# Reading an interface: a minibinder against an SMI1/KNR4 family protein

The target is a protein of the SMI1/KNR4 family from Lachnospiraceae, and the sequence shown may be one domain of it. The binder is a helical minibinder of 89 residues. All structures and outcomes here are computed, not measured: they are a structural model's likely but untested expectations.

Target sequence: MGNTKLGFMNVPNGDVIAFDMKESEINPSVVYLSHDDGEGHGYILGKDFNTYLEQLLLVGACGNADWQMLPFCLDAQSGIVSDCENAKEYRKLIGLQI

Starting binder sequence: NIYAILRAQADTMPDTLDRLSRRLPQLKARAKSDDAYGDDAKFFAKLLMMVMYAVNGEDDEEAEEEIESIADADDISEDEVDELLRRLQ

Folding the sequences together gives this model.
Amino acid sequence: MGNTKLGFMNVPNGDVIAFDMKESEINPSVVYLSHDDGEGHGYILGKDFNTYLEQLLLVGACGNADWQMLPFCLDAQSGIVSDCENAKEYRKLIGLQI
Amino acid sequence: NIYAILRAQADTMPDTLDRLSRRLPQLKARAKSDDAYGDDAKFFAKLLMMVMYAVNGEDDEEAEEEIESIADADDISEDEVDELLRRLQ
């Protein structure tokens, strides 16, 4: 069976963050894969790796599990959105300078 | 191959590498006062190591092997996090 997903980061609960190479093998999107069809399964976390990293850094200090990242996603296709209301409140809570 | 994907982006990542390098000590310091940040520090350490090998790797085969090892690991050791922090300072 062909698989267009290439895992690059294990989540402690058994989920995987992966490159989705369906549209590009050179600059693939970053997606969340749930081992048990959790709420985050199939969510795009970033349109490419650089975008994923930039948004992750701007959100601040959070983990990589779907329940940690989903509050910062507007929908399953938006990716992490560092200027959403939840991200703004999170940065105030943790006191992180951006 | 994970290395090839990261290497293709490496020329656009120098600011990201610097920011990851600064974030990891902040997370490690918070982990000393709140254990909840320990897993976050390990997560960012794995990301930082992967980016460092993609950007600064002198030997493509060695960099590829290291990145694959990081990607396959469920967890990195506390010794590896401590060594990375030492190199950043």

The target site is largely greasy. A helix offers Phe49, Leu53, Leu56 and Leu57, and strands add Leu6, Phe8, Met9 and Phe19. Around them run loops with exposed backbone, including Gly60 to Asn64 and Gly95 to Ile98. In the starting model, binder helices 1 and 2 make most of the contacts, while the end of helix 3 and the loop after it reach the target's Phe8 and Asn10.

Each candidate below is compared with the running best, which at first is the starting design.

## F44Y

Problem: Position 44 lies in binder helix 2. The swap F44Y adds a hydroxyl to an aromatic ring. What does it do to predicted binding?

Solution: It is predicted to be harmless, scoring level with the running best, which stays unchanged. Binder Phe44 rests against target Leu56. Tyr44 keeps that contact, touches Cys62 and hydrogen-bonds to its backbone. Nearby hydrogen bonds to target Asn50 reshuffle, and binder Asp72 loses its backbone bond to Asn10. The new polar contact may simply be offset by these losses.

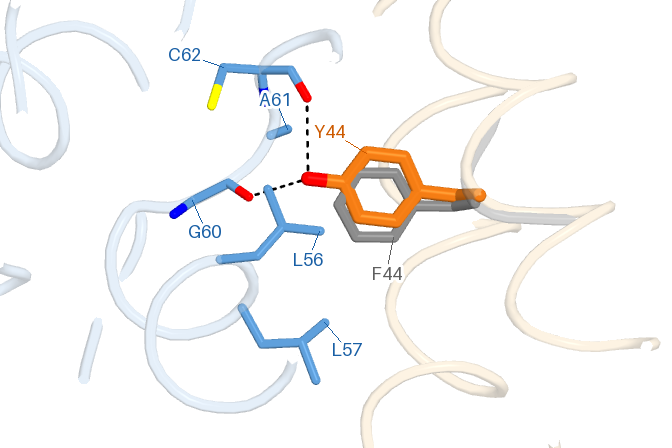
Close-up of F44Y, with the old side chain in gray, the new one in orange and target residues, including Leu56 and Cys62, in blue. These views use one predicted model apiece and draw its polar contacts as dashes; the description keeps to bonds found in a majority of the models.

## M13I

Problem: Met13 sits in binder helix 1. How does the branched side chain of M13I compare?

Solution: The candidate scores about the same, so the starting design remains the running best. Both Met13 and Ile13 cover the target's Phe49. Elsewhere, binder Asp40 gains contact with Gly63 and Leu47 with Phe49. Ile is probably still large and greasy enough for the aromatic ring it faces.

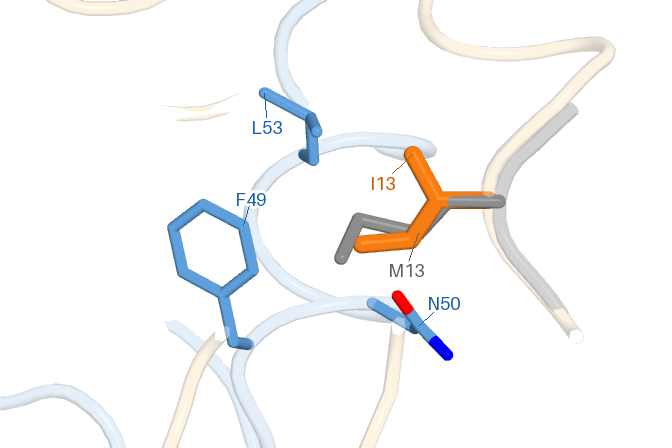
Close-up of M13I beside the target's Phe49, Asn50 and Leu53.

## L47V

Problem: L47V shortens a greasy side chain in binder helix 2. Does the size matter?

Solution: This swap is predicted to diminish binding, and it is not kept. Leu47 touches both Met9 and Leu53 of the target, whereas Val47 reaches only Leu53. The likely reason is size: the smaller side chain leaves Met9 less well covered.

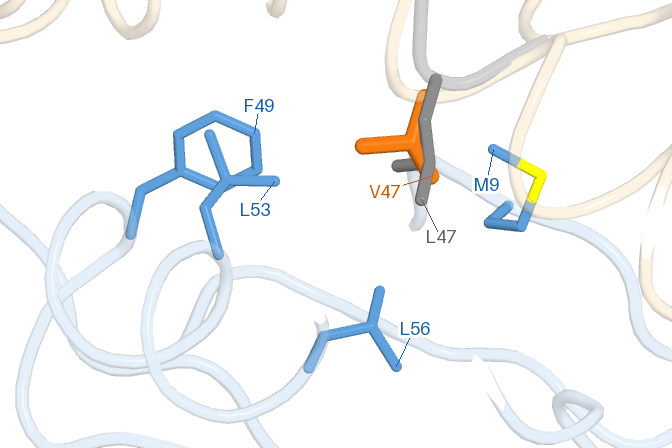
Close-up of L47V, with target residues Met9, Phe49, Leu53 and Leu56 drawn.

## D40M

Problem: Asp40, in binder helix 2, faces a target loop. What happens when D40M trades its charge for a long, greasy side chain?

Solution: The swap is predicted to boost binding, and D40M joins the running best. Asp40 contacts Cys62 and hydrogen-bonds to the backbone of Gly63. Met40 gives up that bond but covers both Ala61 and Cys62. Binder Gln26 also gains a hydrogen bond to the backbone of target Gln97. An uncharged, greasy side chain probably suits Ala61 and Cys62 better than an acid does.

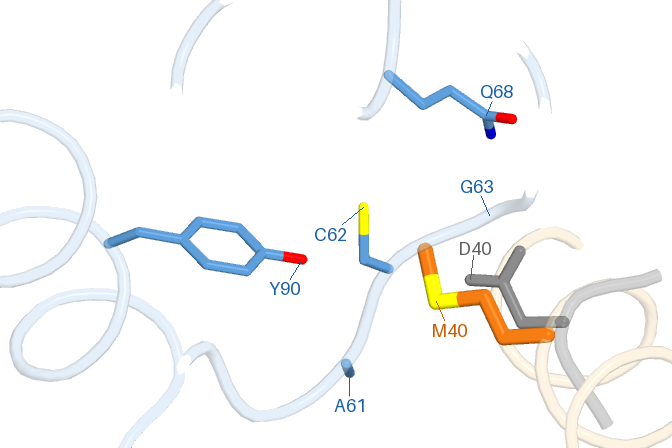
Close-up of D40M near the target's Ala61, Cys62 and Gly63, with Gln68 and Tyr90 also drawn.

## R19Y + L27M

Problem: Two swaps in binder helix 1 arrive together, R19Y and L27M, on the background that carries Met40. What is their joint effect?

Solution: Together they are predicted to be very harmful, so neither is kept. Tyr19 still lies against target Leu57, but Met27 almost loses the Ala61 contact that Leu27 makes. Neighboring Arg23 loses its hydrogen bonds to the backbone of Leu57 and Gly60. Small gains by binder Leu20 and Phe44 do not compensate. Losing Arg23's polar contacts may explain much of the drop, but the two swaps cannot be separated.

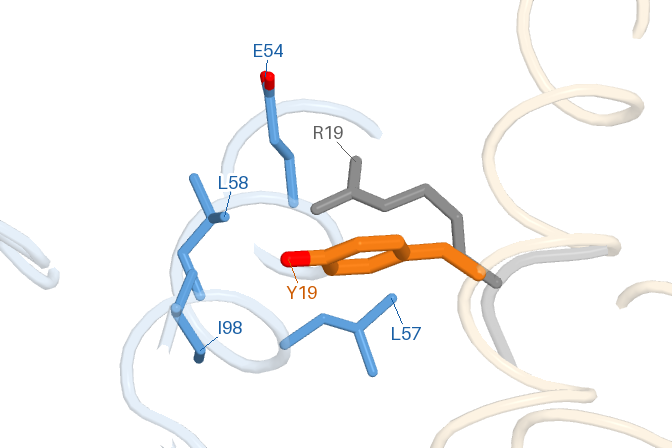
Close-up of R19Y, with target residues Glu54, Leu57, Leu58 and Ile98 drawn.

## L6V + R23E

Problem: In binder helix 1, L6V trims a greasy side chain and R23E reverses a charge. How does the pair fare?

Solution: It scores far below the running best, which is retained. Val6 still meets target Phe49, as Leu6 does. Arg23 hydrogen-bonds to the backbone of Leu57 and Gly60 and lies along Leu57, Gly60 and Leu96; Glu23 keeps only a faint contact with Leu57. Binder Gln26 also loses its contacts with Leu96 and Gln97. A shorter, negatively charged side chain is probably a poor stand-in for Arg23, though L6V may contribute.

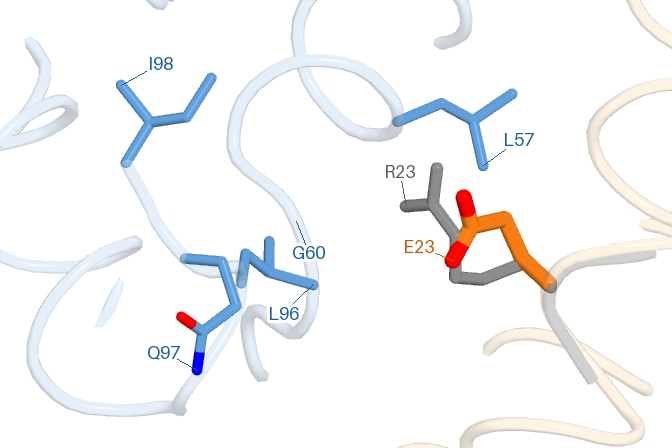
Close-up of R23E beside the target's Leu57, Gly60, Leu96, Gln97 and Ile98.

## T16V + Q26Y

Problem: T16V removes a hydroxyl from binder helix 1, and Q26Y puts an aromatic ring further along it. Is the combination tolerated?

Solution: Not fully: it is predicted to diminish binding, and the running best stands. Val16 keeps Thr16's contact with target Leu53. Tyr26 still covers Leu96 but loses Gln26's hydrogen bond to the backbone of Gln97. Binder Arg30 also comes away from Leu96, and Val51 from Phe49. The lost polar contact at position 26 is a plausible cause, but the pair does not isolate it.

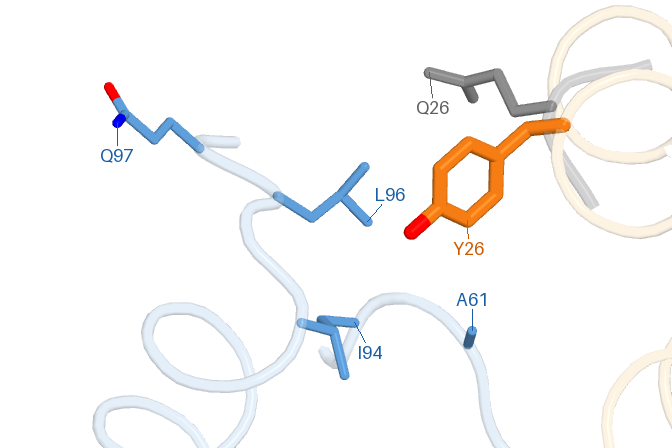
Close-up of Q26Y, with target residues Ala61, Ile94, Leu96 and Gln97 drawn.

## L6I + F44Y

Problem: L6I reshapes a greasy side chain in binder helix 1, while F44Y returns in helix 2. Where does this candidate land?

Solution: It lands level with the running best, which does not change. Ile6 keeps the contact with target Phe49. Tyr44 gives up packing against Leu56 for hydrogen bonds to the backbone of Leu56 and Cys62. Binder Leu27 loses Ala61 and Val51 loses Phe49, while Ile5 gains Met21. Polar gains and greasy losses may roughly cancel.

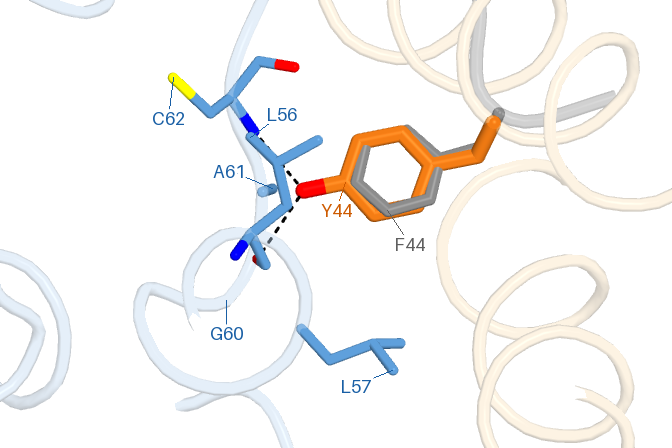
Close-up of the F44Y swap from the L6I + F44Y candidate, near the target's Leu56, Leu57, Gly60, Ala61 and Cys62.

## N1Q + R30Y

Problem: N1Q lengthens a polar side chain at the binder's first residue, and R30Y replaces a charge with a ring late in helix 1. Does predicted binding shift?

Solution: There is no clear shift, and neither swap is carried forward. Residue 1 only grazes target Leu6 in either form. Arg30 hydrogen-bonds to the backbone of Ile94 and Gly95 and covers Leu96; Tyr30 drops the bonds but rests on Ile94 and Leu96. The ring's greasy contact may make up for the lost polar ones.

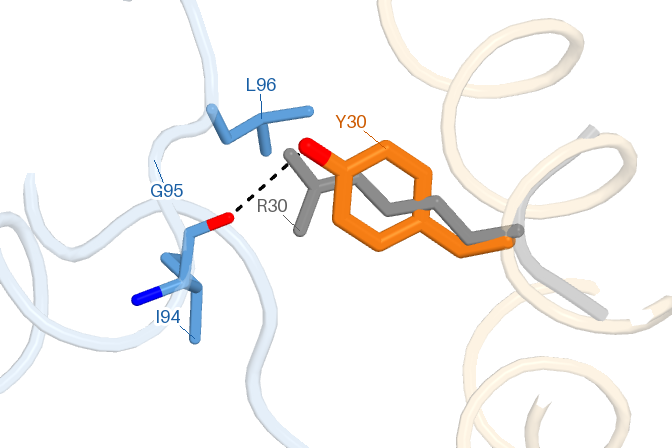
Close-up of R30Y beside the target's Ile94, Gly95 and Leu96.

## Q9L + R30Y

Problem: R30Y appears again, now with Q9L, which makes a polar position in binder helix 1 greasy. What does the new partner bring?

Solution: This candidate is predicted to be very harmful, and the running best holds. Gln9 hydrogen-bonds to target Asn27; Leu9 instead lies against Asn27 and Phe49. Tyr30 now sits on Ala61, away from Leu96. Arg23 loses its bond to the backbone of Gly60, and Gln26 its bond to Gln97. Since R30Y beside N1Q costs nothing clear, Q9L is the likelier culprit, perhaps because Leu cannot replace Gln's polar contact.

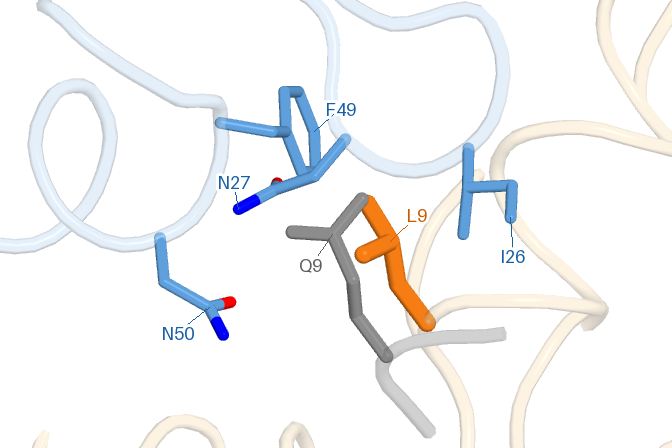
Close-up of Q9L, with target residues Ile26, Asn27, Phe49 and Asn50 drawn.

## F44Y beside Met40

Problem: F44Y now stands alone on the background that carries Met40. Does the setting alter its effect?

Solution: No: the swap scores about the same as the running best, which keeps Phe44. Tyr44 stays against target Leu56 and adds a hydrogen bond to the backbone of Cys62. Meanwhile, binder Leu27 loses Ala61, Val51 loses Phe49 and Asp74 loses its hydrogen bond to Asn10. As before, the added polar contact seems to be offset.

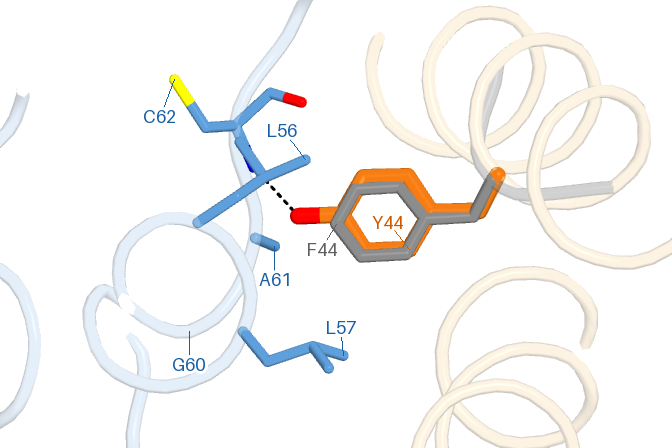
Close-up of F44Y on the Met40 background, with the target's Leu56, Leu57, Gly60, Ala61 and Cys62 drawn.

## I2M + T12K

Problem: Near the start of binder helix 1, I2M exchanges one greasy side chain for another, and T12K adds a positive charge. What is the combined result?

Solution: The pair is predicted to be helpful, and both swaps join D40M in the running best. Met2 touches target Leu6 and Phe8, just as Ile2 does. Lys12 loses Thr12's hydrogen bond to Asn50 and only skims that residue. Binder Phe43 gains Cys62, while Val51 loses Phe49. These contacts do not really explain the improvement, nor show which swap is responsible.

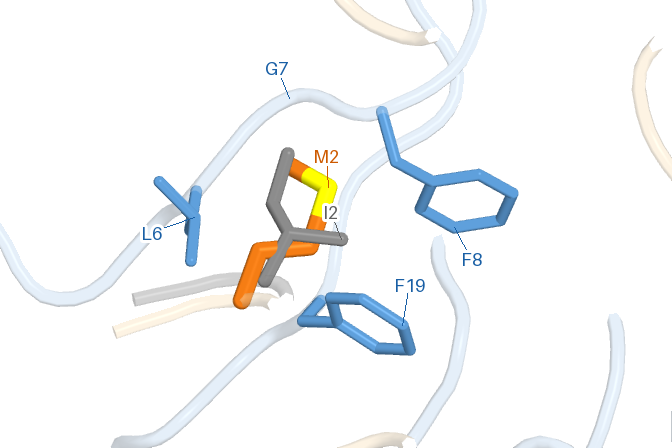
Close-up of I2M beside the target's Leu6, Gly7, Phe8 and Phe19.

## F43P + A71F

Problem: F43P removes an aromatic side chain from binder helix 2, and A71F adds one to helix 3. Can one ring stand in for the other?

Solution: Apparently not: the candidate scores far below the running best and is dropped. Phe43 spans target Met9, Leu56, Cys62, Gly63 and Asn64, but Pro43 touches only Asn64. Phe71 reaches Phe8, Met9 and Asn10, where Ala71 meets Phe8 alone. Binder Met2, Arg19 and Arg23 each lose a contact. Pro43 is probably too small to cover what Phe43 does, although A71F may share the blame.

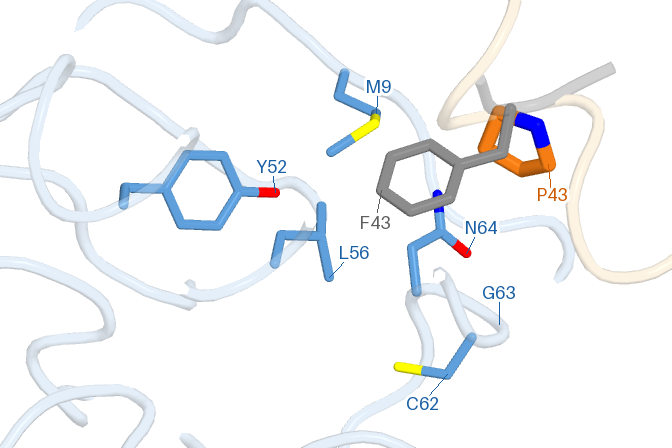
Close-up of F43P, with target residues Met9, Tyr52, Leu56, Cys62, Gly63 and Asn64 drawn.

## R23M

Problem: R23M keeps a long side chain in binder helix 1 but removes its charge. Is length enough?

Solution: The swap is predicted to diminish binding, so Arg23 stays. Met23 rests on target Leu57 and Ile98, but the hydrogen bonds to the backbone of Leu57 and Gly60 vanish, as does contact with Leu96. Binder Leu27 and Tyr37 also lose Ala61. Greasy contact alone probably cannot replace Arg23's polar reach.

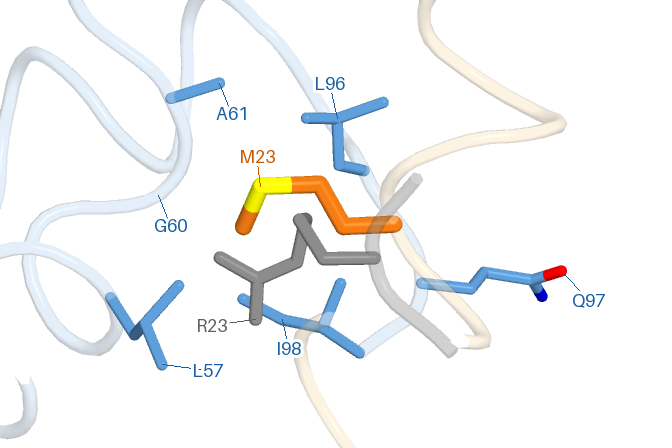
Close-up of R23M near the target's Leu57, Gly60, Ala61, Leu96, Gln97 and Ile98.

## A71W

Problem: Ala71 is a small residue in binder helix 3. What follows when A71W installs a large ring there?

Solution: A large predicted loss follows, and the running best is unchanged. Trp71 touches target Phe8 and Phe19, one more residue than Ala71 does. Yet the backbone hydrogen bond from Asp72 and the side-chain bond from Asp74, both to target Asn10, disappear. Trp's bulk probably disturbs the close fit around this position.

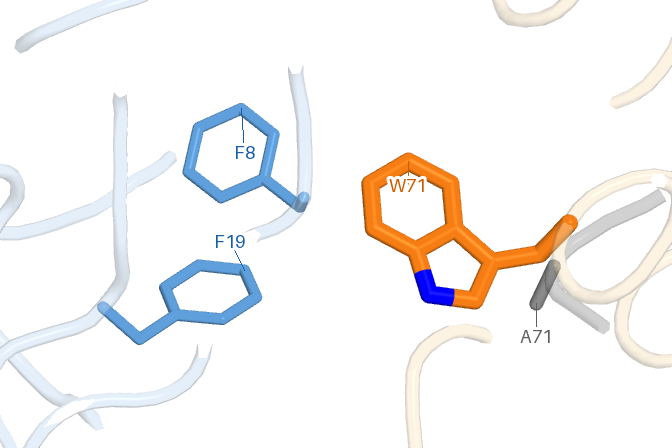
Close-up of A71W beside the target's Phe8 and Phe19, with the old binder laid onto the new pose.

## M50Q + A71E

Problem: M50Q and A71E place polar side chains in binder helices 2 and 3. How does the target's strand receive them?

Solution: Poorly: the pair is predicted to be very harmful and is not kept. Met50 and Ala71 both lie against target Phe8. Gln50 instead hydrogen-bonds to Phe8's backbone, while Glu71 only brushes Asn10. Binder Asp72 loses its backbone bond to Asn10, and Gln26 its bond to Gln97. Polar groups probably make weak substitutes for greasy cover over Phe8, but the two swaps are not separated.

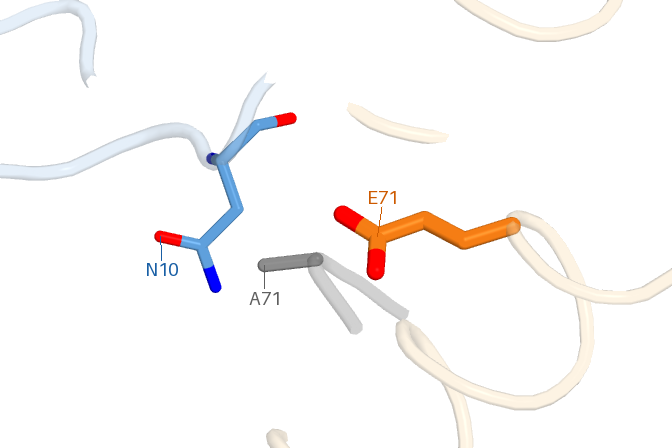
Close-up of A71E near the target's Asn10, with the old binder laid onto the new pose.

## M13V

Problem: M13V offers a smaller branched side chain at the helix 1 position where Ile has already been tried. Does it match Met?

Solution: It scores below the running best, and Met13 remains. Val13 loses contact with target Phe49 and only grazes Asn50, though binder Val51 picks up Phe49. Val is probably too small here, whereas Ile still covers the ring.

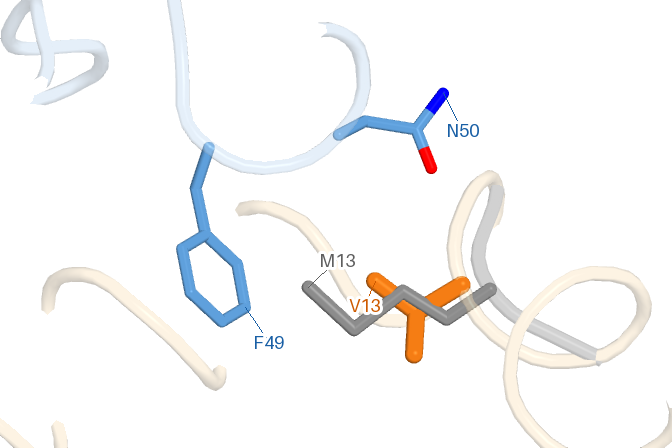
Close-up of M13V beside the target's Phe49 and Asn50.

## R19K

Problem: R19K exchanges one long, positively charged side chain for another in binder helix 1. Does the target distinguish them?

Solution: Barely, if at all: the swap is predicted to be harmless, and Arg19 is retained. Arg19 and Lys19 both lie along target Leu57, with no other contact changing. Their similar length and equal charge probably make them interchangeable here.

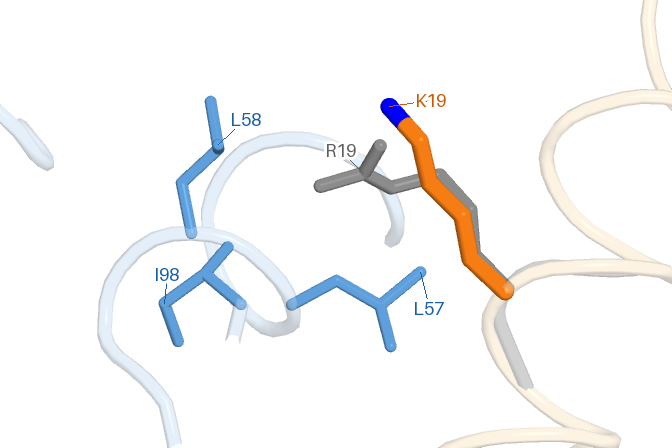
Close-up of R19K, with target residues Leu57, Leu58 and Ile98 drawn.

## K12S + F44Y

Problem: K12S replaces the charge at position 12 with a small polar group, again with F44Y. Does the pair move the score?

Solution: Not noticeably, so Lys12 and Phe44 stay. Both Lys12 and Ser12 only skim target Asn50. Tyr44 keeps Leu56, loses Leu57 and hydrogen-bonds to the backbone of Cys62, while binder Leu27 loses Ala61. With so little contact at position 12, its side chain may matter little, though a joint test cannot settle that.

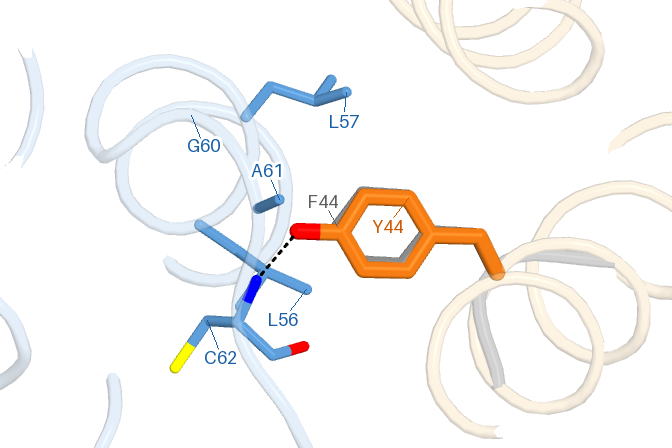
Close-up of the F44Y swap from the K12S + F44Y candidate, near the target's Leu56, Leu57, Gly60, Ala61 and Cys62.

## The overall best

The overall best carries I2M + T12K + D40M and is predicted to bind far better than the starting design.

Final binder sequence: NMYAILRAQADKMPDTLDRLSRRLPQLKARAKSDDAYGDMAKFFAKLLMMVMYAVNGEDDEEAEEEIESIADADDISEDEVDELLRRLQ

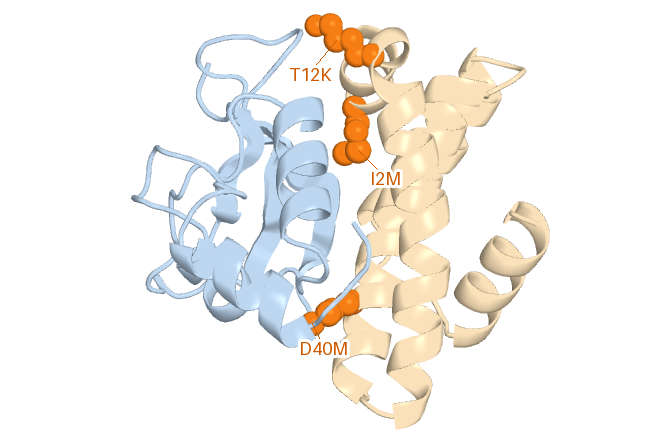
The whole final complex, with the target in pale blue, the binder in pale orange and the side chains that differ from the start as orange spheres.

## What this target wants from a binder

The predictions favor broad greasy cover with a few well-placed polar contacts. At binder position 13, they favor a side chain that covers target Phe49: Met and Ile serve, Val falls short. Position 47 wants Leu, which reaches Met9 as well as Leu53. Position 40 favors long, uncharged Met over Asp beside Ala61 and Cys62. Position 44 accepts either Phe or Tyr.

Position 23 favors Arg, which pairs hydrogen bonds to the backbone of Leu57 and Gly60 with contact along the surface; Met is worse, and Glu fared very badly alongside L6V. Position 19 takes Arg or Lys. Gln is the safer choice at positions 9 and 26, though their replacements were tested only in pairs.

Keep position 71 small. Trp alone is predicted to be very harmful, and Phe and Glu each appeared in poor pairs. Keeping Phe43 and Met50 also looks prudent, with the same caution about paired swaps. Met2 and Lys12 are predicted to help together, but their separate shares remain unknown. Above all, the predictions favor keeping the greasy contacts and Arg23's hydrogen bonds, and they warn that a larger side chain with more contacts of its own can still score worse.